Side-chain substitutions at the interface between a minibinder and a Shewanella DP-EP family protein

The target, a DP-EP family protein from Shewanella, had the sequence: MDTYTFDVKVIVDSNSVPVFNYYAPGSDKPLTSEERVVTITGPSIIFYKLIETEFSPAGLKFVGAGFKTPFDGVIENVYVSDNGDTLVLEDLCVDTGTSNFQLLLKTTENNLTLMSPDPQVINKKK

The starting minibinder, of 66 residues, had the sequence: RFRLNRDRVRSASPEFVPTDDPDYLELYLFLYDENGEMVFAIFIEGERDEVLEEAEEYARIALEER

Computed backbone of the complex, before any changes:
């Protein structure tokens, strides 16, 4: 069972538009779109951990994940930790394929669901 | 085959995102567990009739095939 972990920072810019940045754990260098792609060849767990900043909306929590292709057979399970700071995706690598999904979040003052652009997982045949 | 947390899903609720084009829909189908907490969502967009049909089919699959 392999594991992949990303730190996620979410800020709201001057136009009230959420901006998502992804990082390797403990890094301050934002990952490129290619570096956010998780390519797996066996059963894996993917963690997204919220990192709060002074520019993040108050009370930011994961609520789940959104899928455009729910039948792609890539992601098996979605789980949110009890305190809402960690989103967990389980990929059993049963089928080859690509999943594009969004991280879904809320804040305590606004019941606004914030949606990330374009995290991606690619299953390849072993 | 639909496998995403299907054993946990107990209800579904559509929410529409406003668009500038009345013939183009953007819709989230939110899926909830027995405690009313969201498990995941399905995002569907496109022509009105196609989106509505797809949303109904996804809801049926998520709630009925276990």

The site comprised several target strands and a loop bearing target P70 and F71. The binder's third strand paired with the target through backbone hydrogen bonds, from binder A41 to target A65 and F67 and from binder F43 to target F67. Binder F2, Y58 and I61 gathered around the target loop, while the binder's N-terminal segment ran beside target I75 to V78. All structures and binding outcomes were computed, and none was measured. Each design was compared with the parent sequence, the best binder up to that point.

The first design modeled Y28->L with F43->V, which appeared to enhance predicted binding. In the binder's second strand, Y28 had hydrogen bonded to target Q102 and touched target M115, whereas leucine rested against target L104 and T113. Binder V43 preserved the strand pairing and added packing against target G66, F67 and M115. Valine is compact and favors strands, so it plausibly allowed a closer fit, although the two contributions could not be separated. Both substitutions entered the parent sequence.

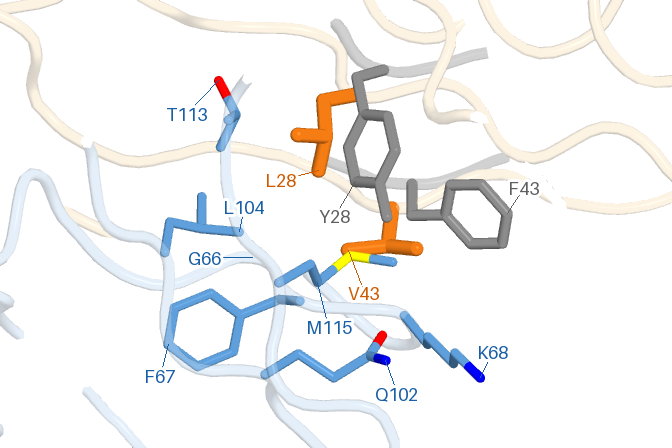
F43->V and Y28->L, with old side chains in gray, new ones in orange and target residues, including F67, L104 and M115, in blue. Only one of the repeated predictions is pictured each time, with dashes for its possible hydrogen bonds; the text counts only contacts that most of the models share.

Carrying L31->F and V43->F, the binder was predicted to interact far more weakly than the parent sequence. No reliable pose emerged. Binder L31, in the second strand, had made no stable target contact, while V43 had fitted against target G66 to K68. The larger rings may have disturbed the binder's fold, its fit, or both.

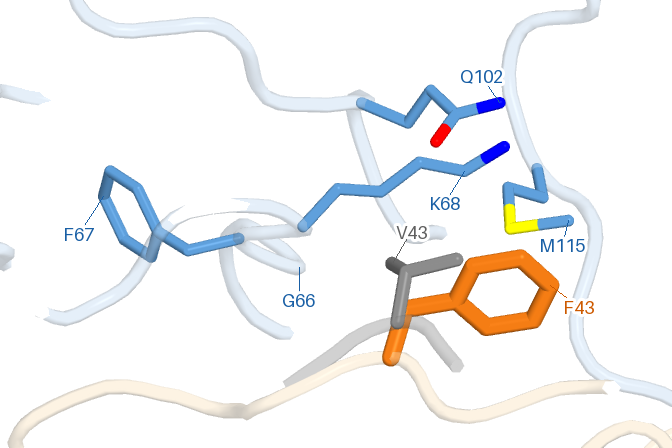
V43->F near target G66, F67, K68 and M115.

For L28->F with E45->R, the computed effect on binding was unfavorable. Binder F28 only grazed target Q102, giving up leucine's packing against target L104 and T113. In the third strand, binder E45 had formed a salt bridge with target K68, and arginine instead placed a positive charge near that lysine. Either poorer packing or repulsion could have outweighed the contacts gained elsewhere.

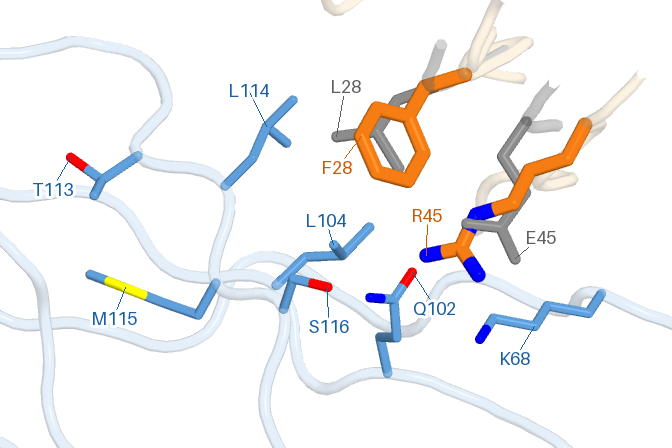
L28->F and E45->R near target K68, Q102, L104 and T113.

Together, F2->L, V17->I, F30->I and Y32->R were predicted to favor complex formation. In the parent sequence, binder F2 had reached only target F71, whereas L2 lay against target P70 as well, a nonpolar pair suited to leucine. Binder I17 brushed target T113, I30 and R32 made no stable target contact, and binder M38 gained packing against target L104. No single substitution could be credited, and all four were carried forward.

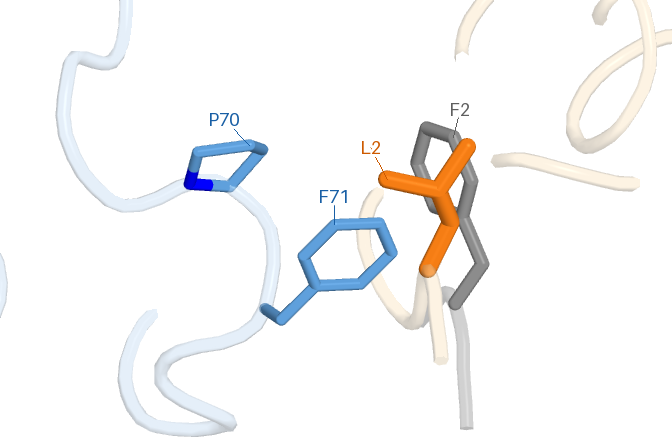
F2->L beside target P70 and F71.

When R3->E and A41->E were modeled, they appeared to impair binding severely. The binder could not be placed with confidence. Its R3 had formed a salt bridge with target D95, which glutamate would be expected to repel. At binder position 41, glutamate probably forced a larger, charged group into the junction between the paired strands.

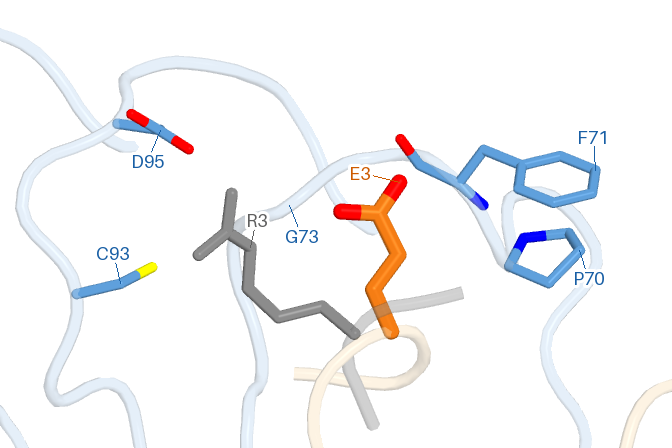
R3->E, superimposed on the parent pose, near target F71, C93 and D95.

With E15->L and I42->M, the predicted interaction was much weaker than that of the parent sequence. The new contacts were unknown because the pose was uncertain. Binder E15, in the first strand, had made a salt bridge with target K106 and hydrogen bonds with target T113, which a leucine side chain cannot supply. Methionine may also have unsettled the packing of binder position 42 against target P70.

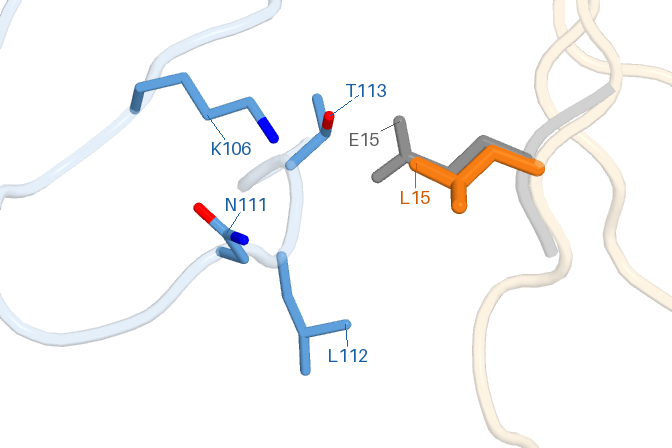
E15->L, superimposed on the parent pose, near target K106 and T113.

The predicted effect of V39->M with A41->F was strongly unfavorable. Binder position 39 remained in marginal contact with target V78. Binder F41 kept its backbone hydrogen bonds and added packing against target V63, G64, A65 and L104, but binder L2 lost target P70, and binder N5 lost its backbone bond to target E76 and its packing against target N77. The ring may have won local contacts at the expense of the binder's overall seating.

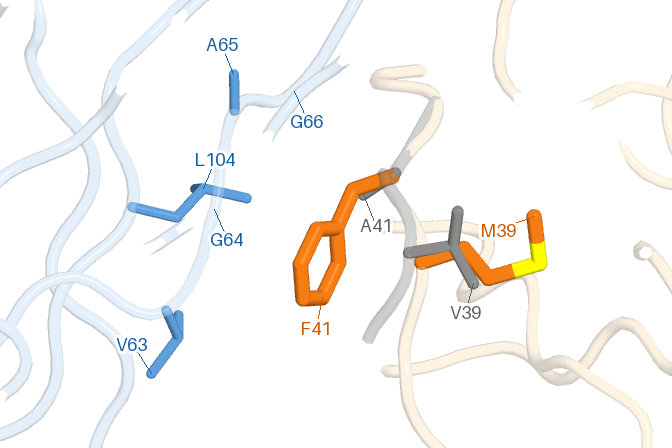
A41->F and V39->M near target V63, G64, A65 and L104.

The combination of R3->I, M38->R, V39->I and I42->V was predicted to disfavor complex formation heavily. It removed the binder arginine that had paired with target D95 and introduced a charge where binder M38, in the loop before the third strand, had lain against nonpolar target V63 and L104. Both were plausible costs, but without a dependable pose they could not be distinguished from the two conservative strand substitutions.

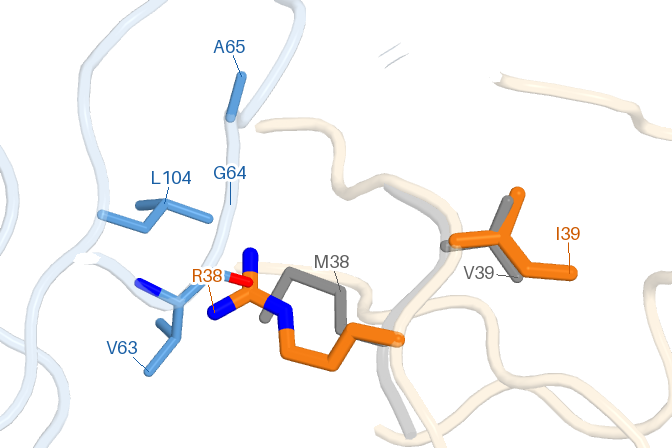
M38->R and V39->I, superimposed on the parent pose, near target V63 and L104.

Modeling L2->F, I17->V, L31->F and V43->F suggested greatly impaired binding. Binder F2 kept target F71 but lost target P70, while binder V17 and F31 offered little or no contact. Binder F43 retained its backbone bond but lacked valine's packing against target G66 and F67, consistent with a preference for a compact residue there.

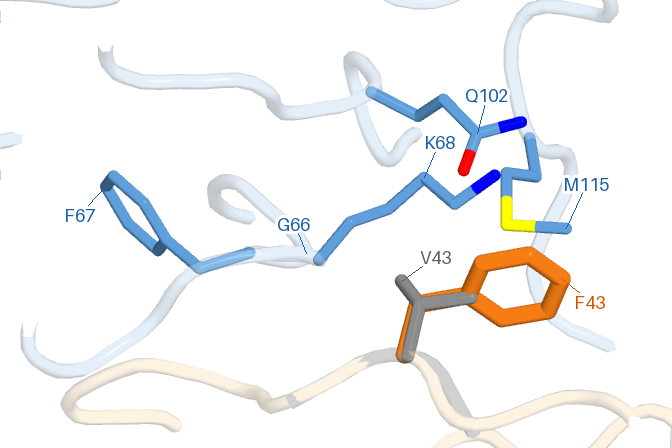
V43->F alongside target G66, F67, K68 and M115.

A binder carrying R1->Q, R3->L, M38->I and V43->F was predicted to bind far more weakly than the parent sequence. Binder Q1 stayed peripheral, and L3 exchanged the salt bridge with target D95 for packing against target P70 and F71, while binder L2 lost target P70. Binder I38 no longer reached target L104, and binder F43 again gave up packing against target G66 and F67. The penalty may have been shared among these losses.

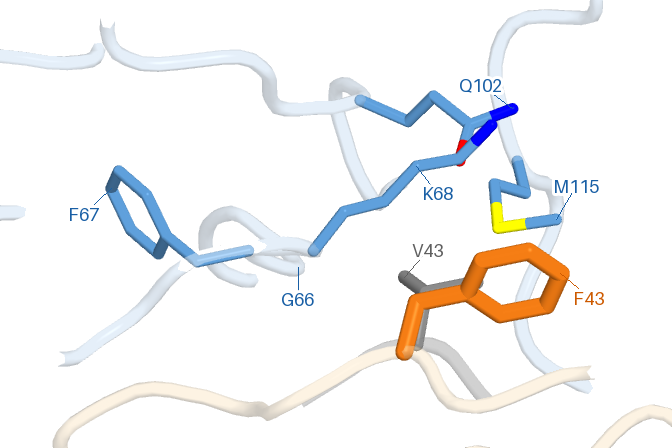
V43->F with target G66 to K68, Q102 and M115.

For N5->H with V43->Y, the predicted effect on binding was unfavorable. Binder H5 still engaged target N77 but lost asparagine's hydrogen bonds to the backbone of target E76 and V78. Tyrosine made the same contacts as phenylalanine had at binder position 43, again suggesting that a ring fitted less well than valine.

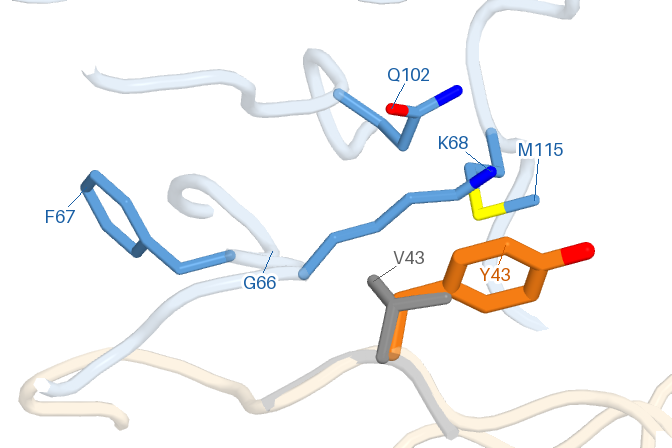
V43->Y near target G66, F67, K68 and M115.

According to the predictions, M38->L with A41->M strongly disfavored complex formation. No trustworthy arrangement of the two chains was obtained. Branched leucine may have matched target V63 and L104 less well than flexible methionine. In addition, every enlargement of binder A41, whether charged, aromatic or flexible, had accompanied a large decline, suggesting limited room beside target A65.

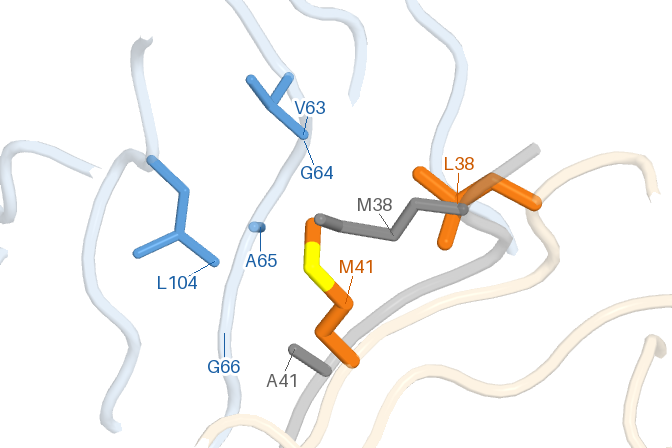
A41->M and M38->L near target V63, A65 and L104.

The next design modeled R3->M, L4->R, N5->S and E45->W, which appeared to leave predicted binding about unchanged. The salt bridges to target D95 and K68 disappeared, as did the packing of binder position 4 against target F67 and I75 and of binder L2 against the target loop. However, binder S5 preserved the backbone bond to target E76, and binder R6 and I42 gained contact with target F71, perhaps in compensation. The parent sequence was retained.

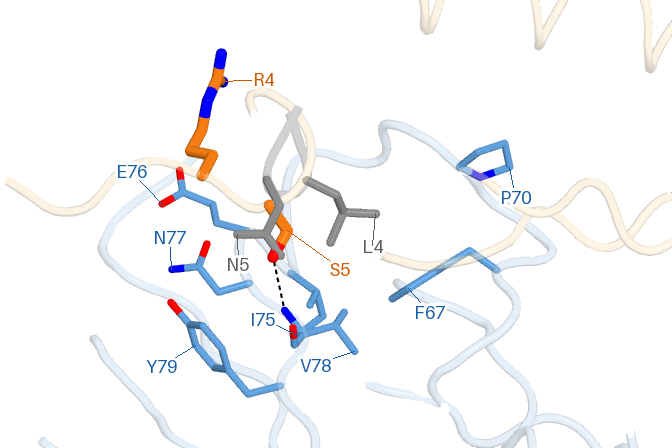
N5->S and L4->R near target F67 and I75 to Y79.

Carrying E15->Q and E45->S, the binder formed a weaker predicted interaction than the parent sequence. Binder Q15 kept a hydrogen bond to target T113 but lost the bond to its backbone and the salt bridge to target K106. Binder S45 did not engage target K68, and binder R3 lost target D95. Neutralizing both glutamates probably reduced charge complementarity with the target lysines.

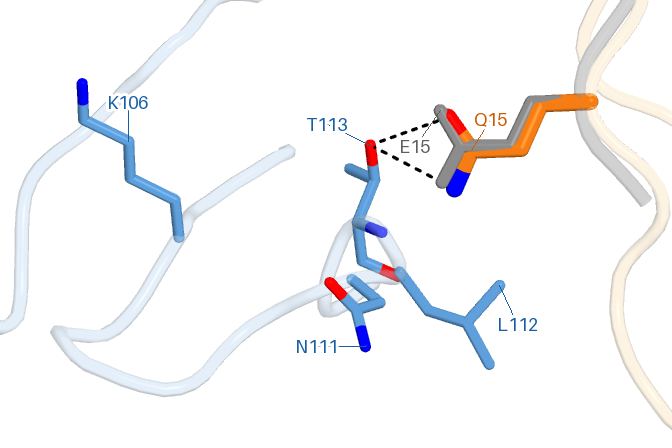
E15->Q near target K106 and T113.

The computed effect of R1->M, N5->T, E26->V and I42->L on binding was unfavorable. Binder M1 gained packing against target E76 and C93, and binder L42 kept target P70. Binder T5, however, lost the backbone-to-backbone pairing with target E76 and the bond to target V78, and binder V26 only skimmed target M115, against which glutamate had packed. Further losses at binder positions 2 to 4 suggested a less well seated N-terminal loop.

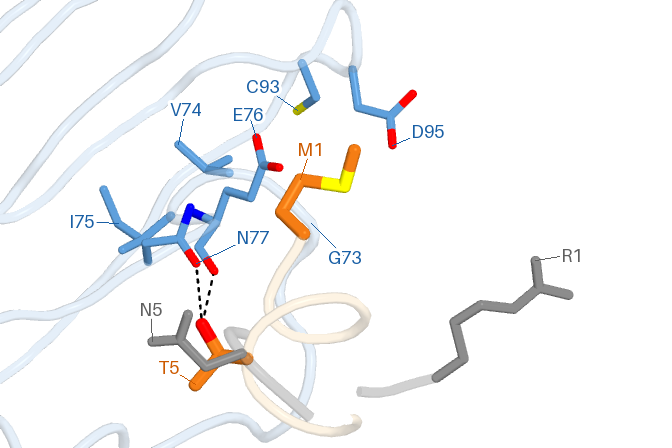
N5->T and R1->M near target E76, N77 and C93.

L2->Q with E15->D likely disfavored complex formation, as modeled. Polar binder Q2 left target P70 and F71 and only grazed target G73. Binder D15 retained the negative charge but lost the bonds to target K106 and T113, presumably because aspartate is one methylene shorter than glutamate.

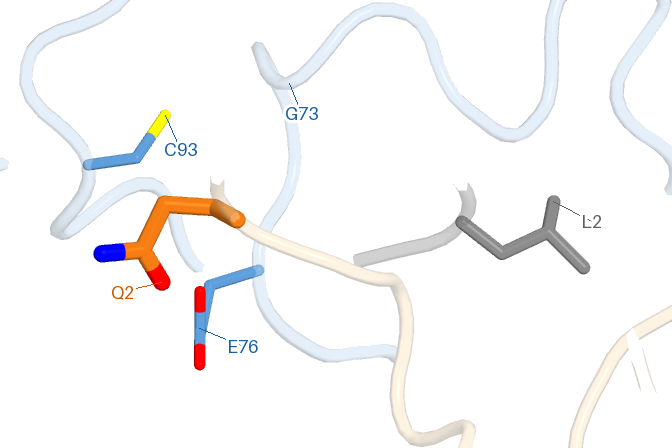
L2->Q near target G73, E76 and C93, with the parent binder superimposed on the new pose.

When E47->P and A62->V were modeled, they appeared to enhance binding. Neither binder position, 47 in a loop or 62 in the helix, made stable target contact before or after, so the contacts did not explain the gain. Proline might have stiffened the loop, and valine might have improved internal packing. Both substitutions entered the parent sequence.

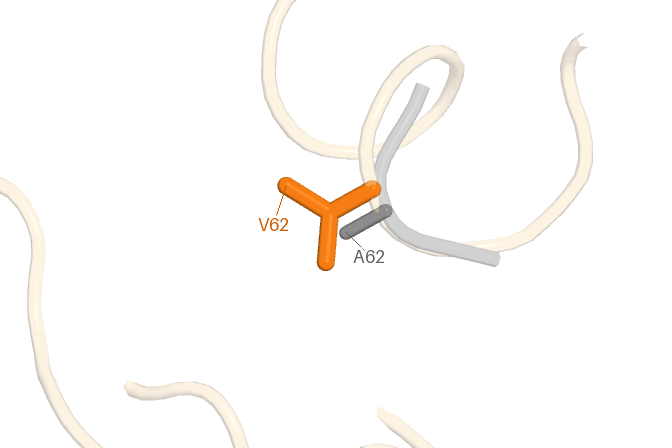
A62->V, with no target residue close enough to be drawn.

With L2->M and L4->F, the binder was predicted to interact more weakly than this new parent sequence. Binder L2 had rested against target F71, which methionine scarcely reached. Binder L4 had packed against target F67 and I75 and formed backbone bonds with target I75 and E76, whereas phenylalanine lay against target E76 and N77 without those bonds. The ring may have been too bulky for leucine's place.

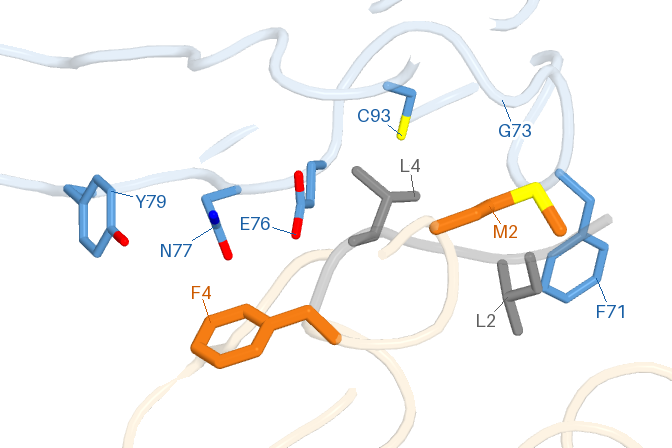
L4->F and L2->M near target F71, E76 and N77, with the parent binder superimposed on the new pose.

The best design overall thus carried F2->L, V17->I, Y28->L, F30->I, Y32->R, F43->V, E47->P and A62->V. Its interface was modeled with confidence, and its predicted binding was far better than that of the starting minibinder.

Its sequence was: RLRLNRDRVRSASPEFIPTDDPDYLELLLILRDENGEMVFAIVIEGPRDEVLEEAEEYARIVLEER

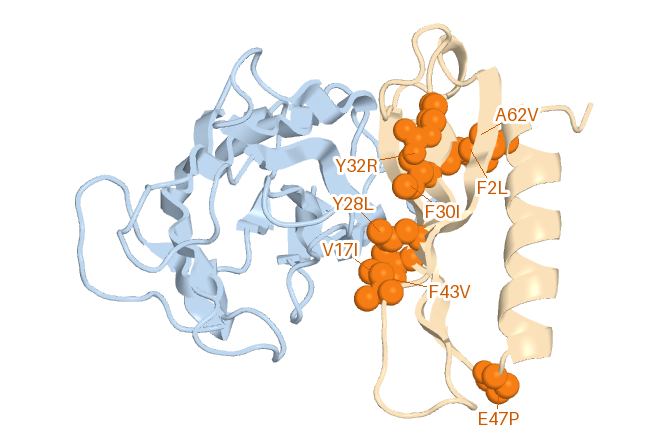
The final complex, with the target in pale blue, the binder in pale orange and side chains that differ from the start as orange spheres.

Because substitutions always came in groups, preferences at single positions remained inferences. The predictions favored a binder strand paired with target A65 and F67, bearing a small alanine at position 41 and a compact valine at 43. Around it they favored nonpolar packing, with binder L28 and M38 against target L104, binder F40 and L4 against target F67, and binder L2, I42, Y58 and I61 around target P70 and F71. The favored polar contacts came from a full-length glutamate at binder position 15, reaching target T113, and asparagine at binder position 5, paired with the backbone of target E76, where serine also appeared tolerable. Binder E45 suited target K68, although it, like binder L4, was replaced in one design without net cost. The predictions argued against enlarging binder position 41, against aromatic rings at binder positions 4, 28 and 43, and against a positive charge facing target K68 or the nonpolar patch at target V63 and L104.